Interviewer: A valine on one strand of the target sits amid a cluster of binder side chains. The target is a DUF4183 domain-containing protein from Bacillales, with this sequence: MENMFSSKKASFIPQPFLSLPKAQCGPKRLFIHPQQVDALTFYTLSDGQKRVYASIDALHGHGTNIILNPDEVSYMNLFINGILQSKQSYDVINGQLVIHTEDVPIKGTPIILQMLSIR

The starting design is a 71-residue minibinder: SRYVMILHLIYDGQNYQIIFIEEDGEFYLLAVVEQDGTVKHIEEKISKEDVDYYVSLPNATVVAEFELDDN

Predicted structure:
Amino acid sequence: MENMFSSKKASFIPQPFLSLPKAQCGPKRLFIHPQQVDALTFYTLSDGQKRVYASIDALHGHGTNIILNPDEVSYMNLFINGILQSKQSYDVINGQLVIHTEDVPIKGTPIILQMLSIR
Amino acid sequence: SRYVMILHLIYDGQNYQIIFIEEDGEFYLLAVVEQDGTVKHIEEKISKEDVDYYVSLPNATVVAEFELDDN
Repeated sequence: MENMFSSKKASFIPQPFLSLPKAQCGPKRLFIHPQQVDALTFYTLSDGQKRVYASIDALHGHGTNIILNPDEVSYMNLFINGILQSKQSYDVINGQLVIHTEDVPIKGTPIILQMLSIR
Repeated sequence: SRYVMILHLIYDGQNYQIIFIEEDGEFYLLAVVEQDGTVKHIEEKISKEDVDYYVSLPNATVVAEFELDDN
């Protein structure tokens, strides 16, 4: 049977996921709690020197200019040049992102703070 | 109680955050968060075997596990 699954949800999943069986023949309704994930993404570029970034440093037209504090979200990720950073390599304090990596990212390097709320 | 697991997956040069929920022994794939912050809500019940498959991927890392409190 199984022809009861929703193809729209399966087709969204990246390729390694499409090979998994999803054998559900029971009720088609999904009652998941929490019901929502929201993501805010602060996007900026390194100037090669500073380690402290605030809303004014936001790259216009990309993501948000808002930096939320850790107690306002469920989880945060920092990406530098597309590479996920450890929690020890940065802090977010009073709406400011502070980077503690050994080297300052080189000028032009993308810095992305992803702020997730799960509710 | 509801428990969240966040899996970081690198696929085709892109970073994904795969968000799983466990509640009362049932597992759900809640959402996929793309690198640009786009959230694709999946909201499907999945098996523990499926969760274990995703966790076993060589390009995947569990980056968070926490309980959601409703106090």

How do they meet?

Designer: That valine, the target's Val37, touches the binder's Ile19, Leu30, Ala31, Val39 and His41. Other binder strand residues reach the target's Tyr75, Asn77 and Ile118. All structures here are computed, and each verdict on binding comes from rating those models, with nothing measured.

Interviewer: The first step is Y28E/L30F/Y54E. Binder Tyr28 rests on the target's Ile32, Leu30 on Val37, and Tyr54, in the helix, on Phe17 and Leu20. What happens?

Designer: The variant is predicted to bind more weakly, so the starting design remains the current lead. The binder shifts, with Phe30 lying along target residues Pro34 to Val37, Glu28 meeting Phe31 and Glu54 hydrogen bonding to the Phe12 backbone. Putting charges where aromatics met nonpolar surface may outweigh those additions.

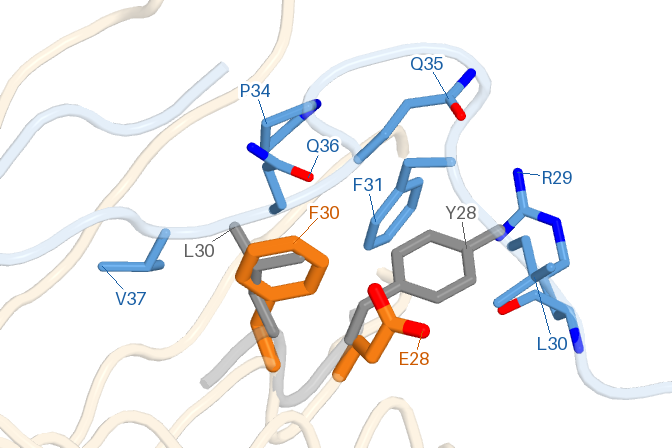
L30F and Y28E near the target's Phe31 and Pro34 to Val37, with old side chains gray, new ones orange and target residues blue. Only one of the repeated predictions is pictured each time, with dashes for its possible hydrogen bonds; the text goes by what most predictions agree on, which may be fewer bonds.

Interviewer: What about H8Q? His8, on the binder's first strand, lies against the target's Leu84.

Designer: It is predicted to diminish binding. Gln8 still reaches Leu84, but the pose moves and binder Val63 loses the target's Tyr75. A flat ring may seat better here than a flexible amide.

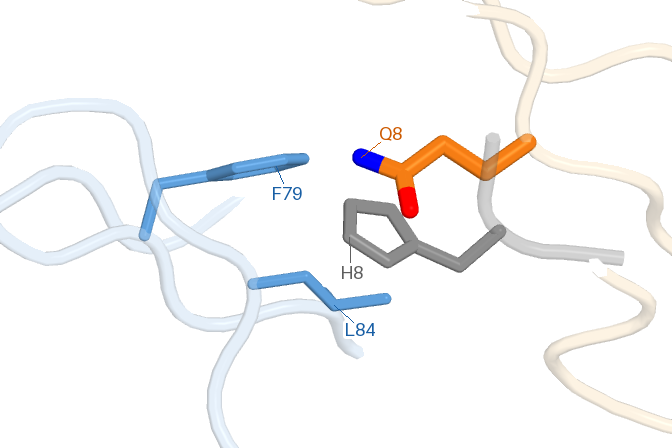
H8Q beside the target's Phe79 and Leu84.

Interviewer: And H41F/E44M/L68V? Binder His41 touches the target's Gln36 and Val37 and hydrogen bonds to the Val37 backbone. Glu44 has no steady partner, and Leu68 contacts Ile118.

Designer: This combination is predicted to bind more weakly. Met44 finds the target's Leu20, but Phe41 loses the hydrogen bond, having no polar side-chain atoms, and the shorter Val68 only grazes Ile118. Either loss could be responsible.

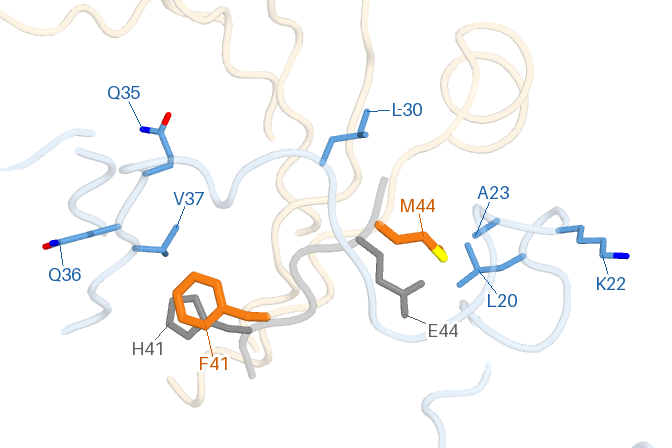
E44M and H41F with the target's Leu20, Gln36 and Val37.

Interviewer: Take Q17K/A31G/E43R. Binder Gln17 hydrogen bonds to the target's Asn77, Ala31 sits on Val37, and Glu43 brushes the target's Leu30 and Gln35.

Designer: These are predicted to diminish binding sharply, and no reliable binding arrangement emerges. Lysine cannot reproduce an amide's pairing, and glycine tends to loosen a strand, but the cause is unresolved.

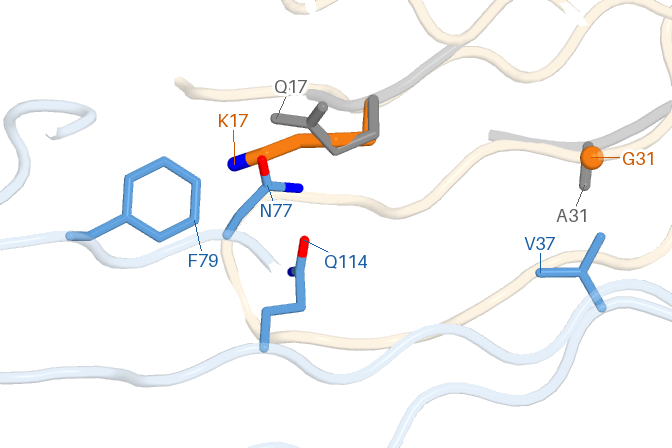
Q17K and A31G laid onto the earlier pose, near the target's Val37 and Asn77.

Interviewer: How does E34K/D36S fare? Binder Glu34 makes a backbone hydrogen bond to the target's Gln114, and Asp36, in the following loop, hardly reaches Thr41.

Designer: The pair is predicted to boost binding and becomes the current lead. Lys34 keeps the backbone bond, while Ser36 adds one to the target's Thr41. Shedding negative charge or letting the loop settle closer may help, though neither substitution is tested alone.

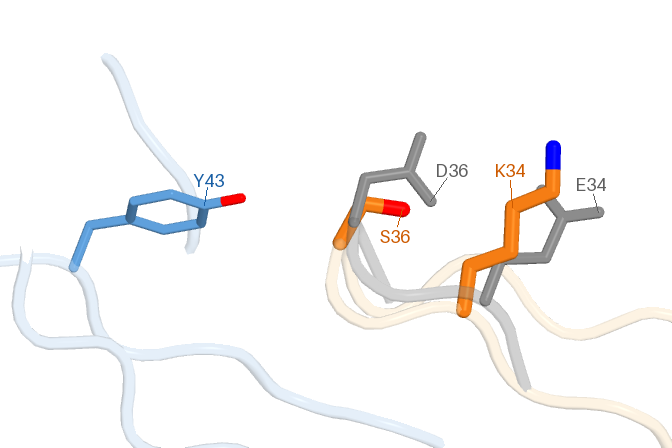
D36S and E34K near the target's Tyr43, with the old binder laid onto the new pose.

Interviewer: Then F27L/S36F/F66Y? Besides that bond from Ser36, binder Phe27 touches the target's Met4 and Phe5, and Phe66 touches Ser74 and Tyr75.

Designer: That design is predicted to bind far more weakly. Phe36 keeps the bond and reaches the target's Tyr43 and Ile112, but the binder shifts and its Gln35 loses Ile112. Leu27 loses its partners and Tyr66 only skims the surface. Crowding in the loop is one possible cause.

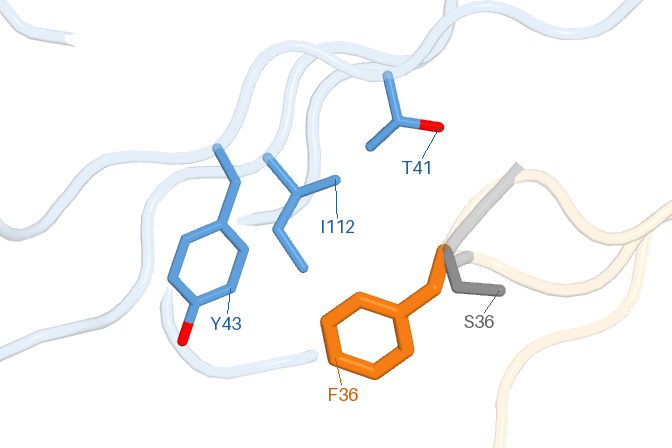
S36F by the target's Thr41, Tyr43 and Ile112, with the old binder laid onto the new pose.

Interviewer: In E44F/E49H/L68D, neither binder glutamate has a steady contact, while Leu68 leans on the target's Ile118.

Designer: Together they are predicted to diminish binding greatly, leaving no dependable pose. Placing a charge against nonpolar Ile118 is a plausible reason, although the other substitutions may contribute.

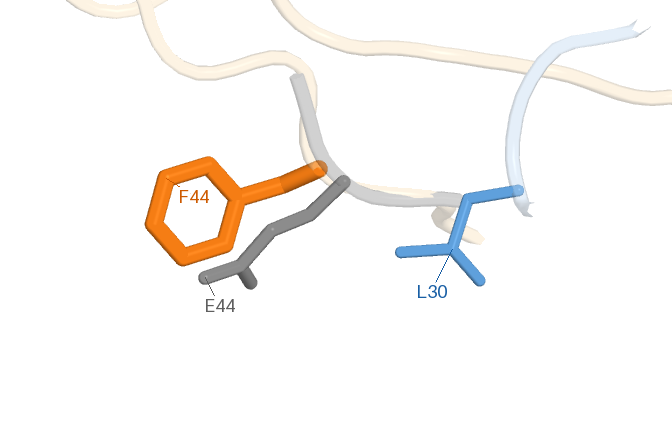
E44F laid onto the earlier pose, near the target's Leu30.

Interviewer: What of L30Y? Leu30, on the binder's third strand, now contacts the target's Phe31, Gln35 and Val37.

Designer: Predicted binding is essentially unchanged, so the current lead stays. Tyr30 keeps those partners, adds Ile118, and hydrogen bonds to the target's Gln35 and the Arg119 backbone. The cost of stripping water from the hydroxyl may offset the new bonds.

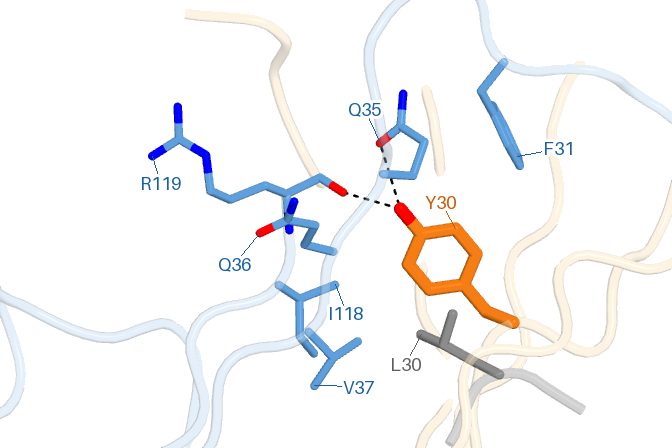
L30Y among the target's Phe31, Gln35, Val37, Ile118 and Arg119.

Interviewer: And E43I, where binder Glu43 lies against the target's Phe31?

Designer: It is predicted to bind about as well and is not kept. Ile43 just brushes the target's Gln35, and the shifted binder picks up contacts with Pro16 and Phe17. The glutamate's contact appears dispensable.

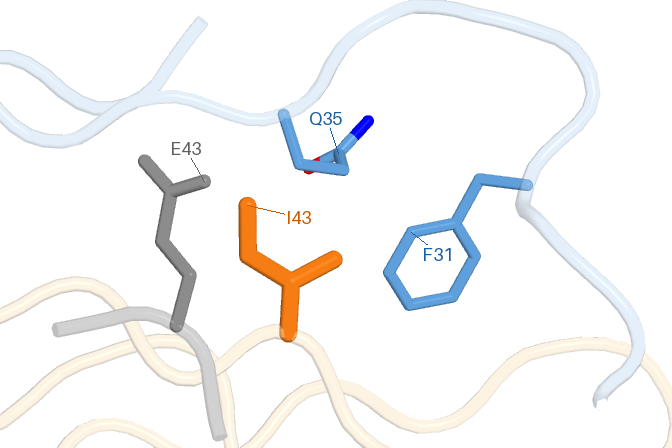
E43I near the target's Phe31 and Gln35.

Interviewer: E49R reverses a charge on the binder's helix, at a position with no steady target contact.

Designer: Predicted binding holds level, and the current lead stands. Arg49 finds no partner either. The pose adjusts and binder Glu43 forms a salt bridge with the target's Arg29, without evident benefit.

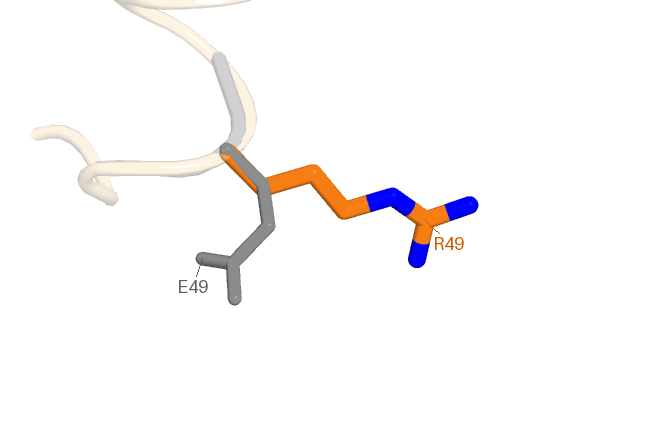
E49R, with the old binder laid onto the new pose and no target residue close enough to draw.

Interviewer: What does Q35M do? The binder's loop residue Gln35 rests on the target's Phe79 and Ile112, with a backbone hydrogen bond to Gln114.

Designer: This substitution is predicted to boost binding, giving a new current lead. Met35 retains all of that and also touches the target's Gly82. Methionine is about as long as glutamine but nonpolar, so it probably suits this greasy patch better.

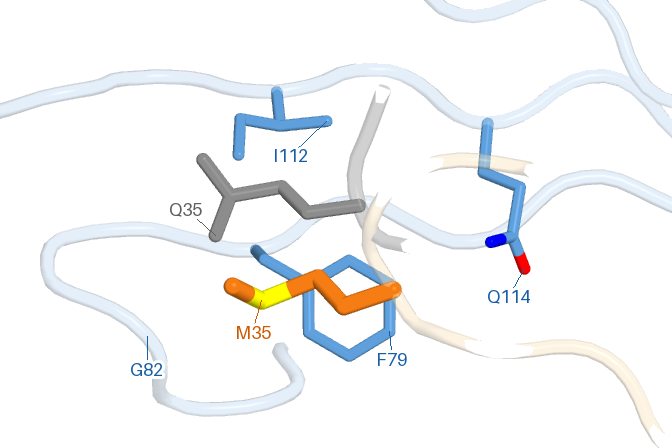
Q35M against the target's Phe79, Gly82, Ile112 and Gln114.

Interviewer: Consider L9A/E23W/D52N. Binder Leu9 grazes the target's Pro16, Glu23 grazes Phe31 and His33, and Asp52 has no steady contact.

Designer: There is no clear change in predicted binding, so they are left behind. Trp23 settles on the target's Ile32 as the pose shifts, while Ala9 and Asn52 lack stable partners. These positions seem peripheral.

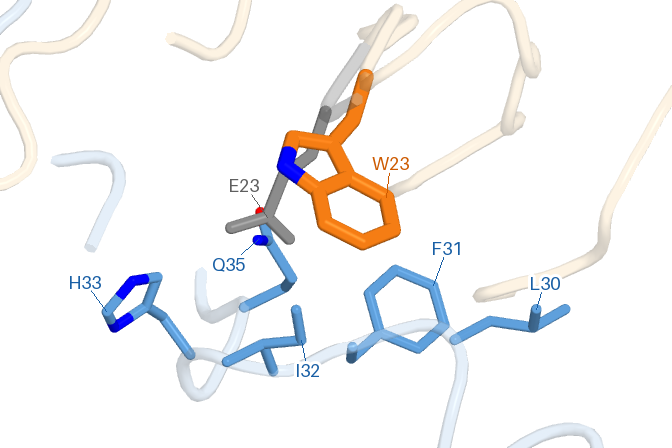
E23W beside the target's Phe31, Ile32 and His33.

Interviewer: How about L30Y/H41N/E43N? Binder Leu30 contacts the target's Phe31, Gln35 and Val37. His41 touches Gln36 and Val37, bonding to the latter's backbone, and Glu43 touches Phe31.

Designer: The result is predicted to bind more tightly and becomes the current lead. In an adjusted pose, Tyr30 hydrogen bonds to the backbone of the target's Gln35, Gln36 and Arg119 and lies against Val37 and Ile118. Asn41 preserves the Val37 bond, while Asn43 makes little contact. L30Y alone was neutral on an earlier design, so smaller neighbours may let the ring seat better, but the credit is shared.

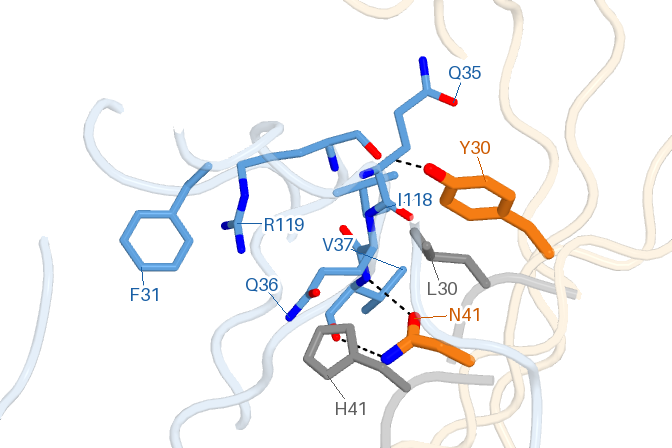
L30Y and H41N with the target's Gln35, Gln36, Val37, Ile118 and Arg119.

Interviewer: Y30D replaces that same binder tyrosine, with its backbone partners and its contacts to Val37 and Ile118.

Designer: It is predicted to diminish binding severely. Asp30 touches only the target's Gln35, the binder moves, and its Gln17 lets go of Asn77. Since leucine also serves here, the likely problem is a short, charged side chain where nonpolar bulk is needed.

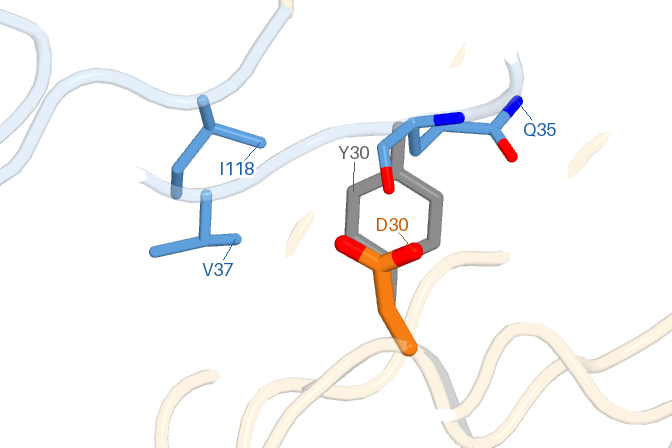
Y30D near the target's Gln35, Val37 and Ile118, with the old binder laid onto the new pose.

Interviewer: And N15I/V33L/Y53M? Binder Asn15 touches the target's Phe79 and hydrogen bonds to the Gly82 backbone. Val33 sits on Leu116, and Tyr53 on Phe12.

Designer: This variant is predicted to bind much more weakly. Ile15 cannot make the Gly82 bond, Leu33 spreads onto Val37, and Met53 loses Phe12. The pose shifts, breaking the binder's links from Gln17 to Asn77 and from Met35 to Ile112. The missing polar anchor or extra bulk at 33 could explain it.

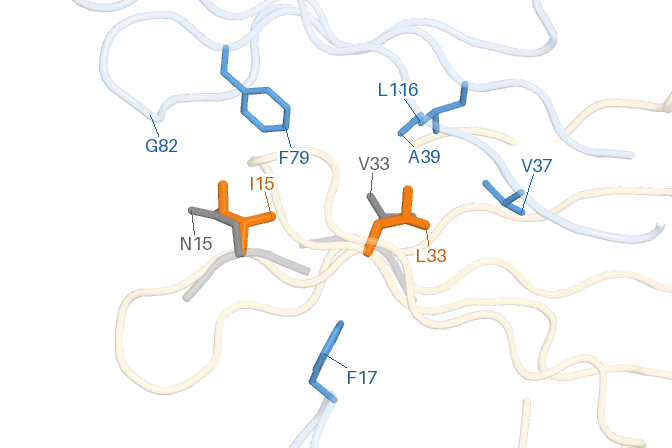
V33L and N15I near the target's Val37, Phe79, Gly82 and Leu116, with the old binder laid onto the new pose.

Interviewer: Y11D/Y53F changes binder Tyr11, now without a steady partner, and Tyr53, which touches the target's Phe12.

Designer: Binding is predicted to stay much the same, and the current lead is retained. Neither new residue holds a contact, and binder Tyr30 drops its bond to the target's Gln35. Losing Phe12 seems tolerable, which points to positions 15 and 33 in the previous step.

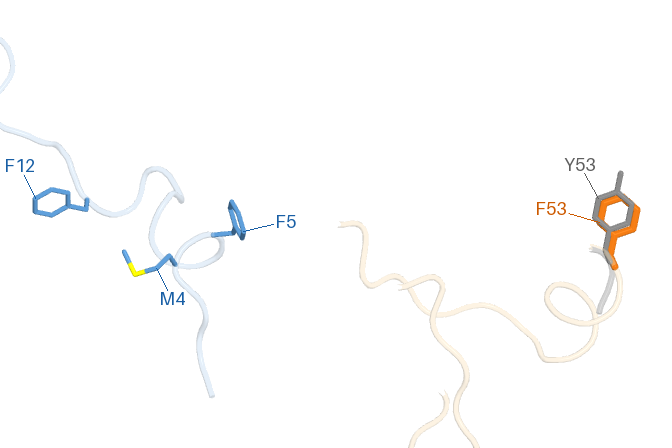
Y53F near the target's Met4, Phe5 and Phe12.

Interviewer: What about L9I, at a binder strand position now lacking any steady contact?

Designer: It makes no appreciable difference to predicted binding and is not adopted. The pose moves, but Ile9 merely skims the target's Pro16, probably too lightly to matter.

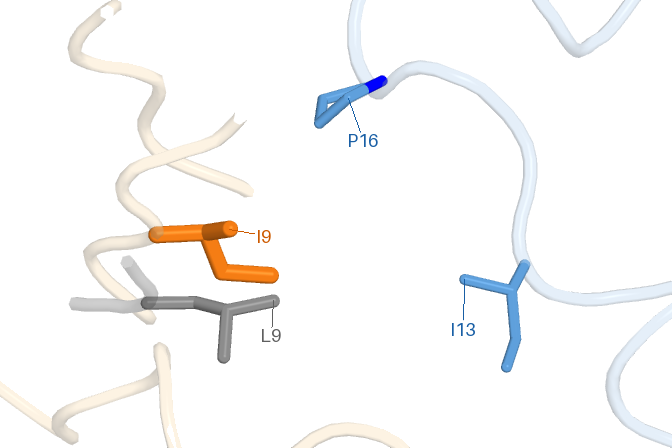
L9I near the target's Ile13 and Pro16.

Interviewer: And L29K/S36P/E44L? Binder Leu29 and Glu44 have no steady partners, while Ser36 makes backbone hydrogen bonds to the target's Thr41 and Tyr43.

Designer: The set is predicted to diminish binding substantially, so the current lead stays. Lys29 bonds to the backbone of the target's Pro16 and Leu18, and Leu44 meets Ser19, Leu20 and Arg29. Pro36 bonds through its backbone to Thr41 and Gln114. But the binder shifts, Lys34 loses Gln114, and Tyr30 loses its bonds to the target's Gln35 and Gln36. Proline's rigidity may distort the loop, or the new outlying contacts may pull the binder askew.

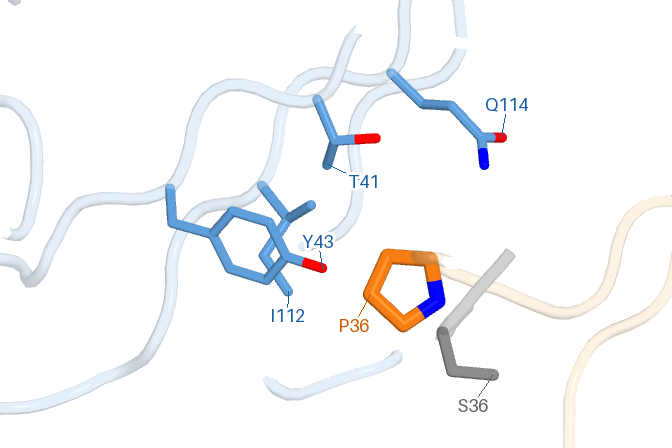
S36P with the target's Thr41, Tyr43, Ile112 and Gln114.

Interviewer: Which design comes out best?

Designer: The one carrying L30Y/E34K/Q35M/D36S/H41N/E43N. It has a confidently modelled interface and is predicted to bind far more tightly than the start. Its sequence is: SRYVMILHLIYDGQNYQIIFIEEDGEFYLYAVVKMSGTVKNINEKISKEDVDYYVSLPNATVVAEFELDDN

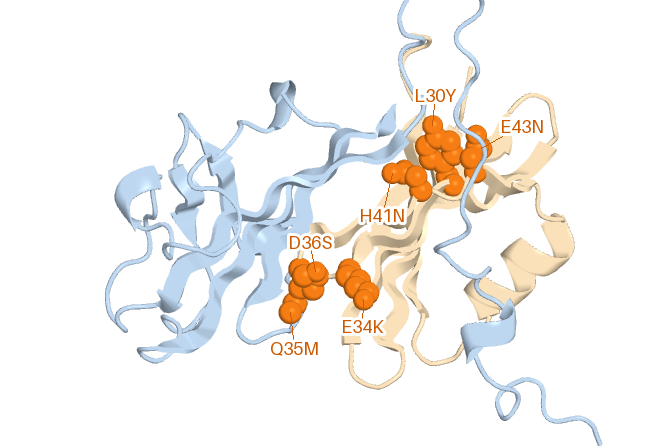
The whole final complex, with the target pale blue, the binder pale orange and side chains that differ from the start as orange spheres.

Interviewer: So what does this target want from a binder?

Designer: The predictions favor nonpolar cover over its strands, secured by hydrogen bonds. Binder position 30 needs bulk against the target's Val37 and Ile118, with tyrosine also reaching nearby backbone. Position 35 prefers methionine to glutamine against Phe79 and Ile112, and position 8 prefers histidine to glutamine against Leu84.

On less direct evidence, they favor Lys34 and a small Ser36 in and beside the binder's loop, and polar side chains at 15, 17 and 41 to bond with the target's Gly82, Asn77 and Val37. Binder Val33 on Leu116, Phe66 on Tyr75 and Leu68 on Ile118 are worth keeping, while positions 9, 11 and 49 appear tolerant.

Avoid aspartate at 30. Be wary of it at 68, of bulky or rigid residues at 36, and of peripheral contacts gained at the expense of central ones.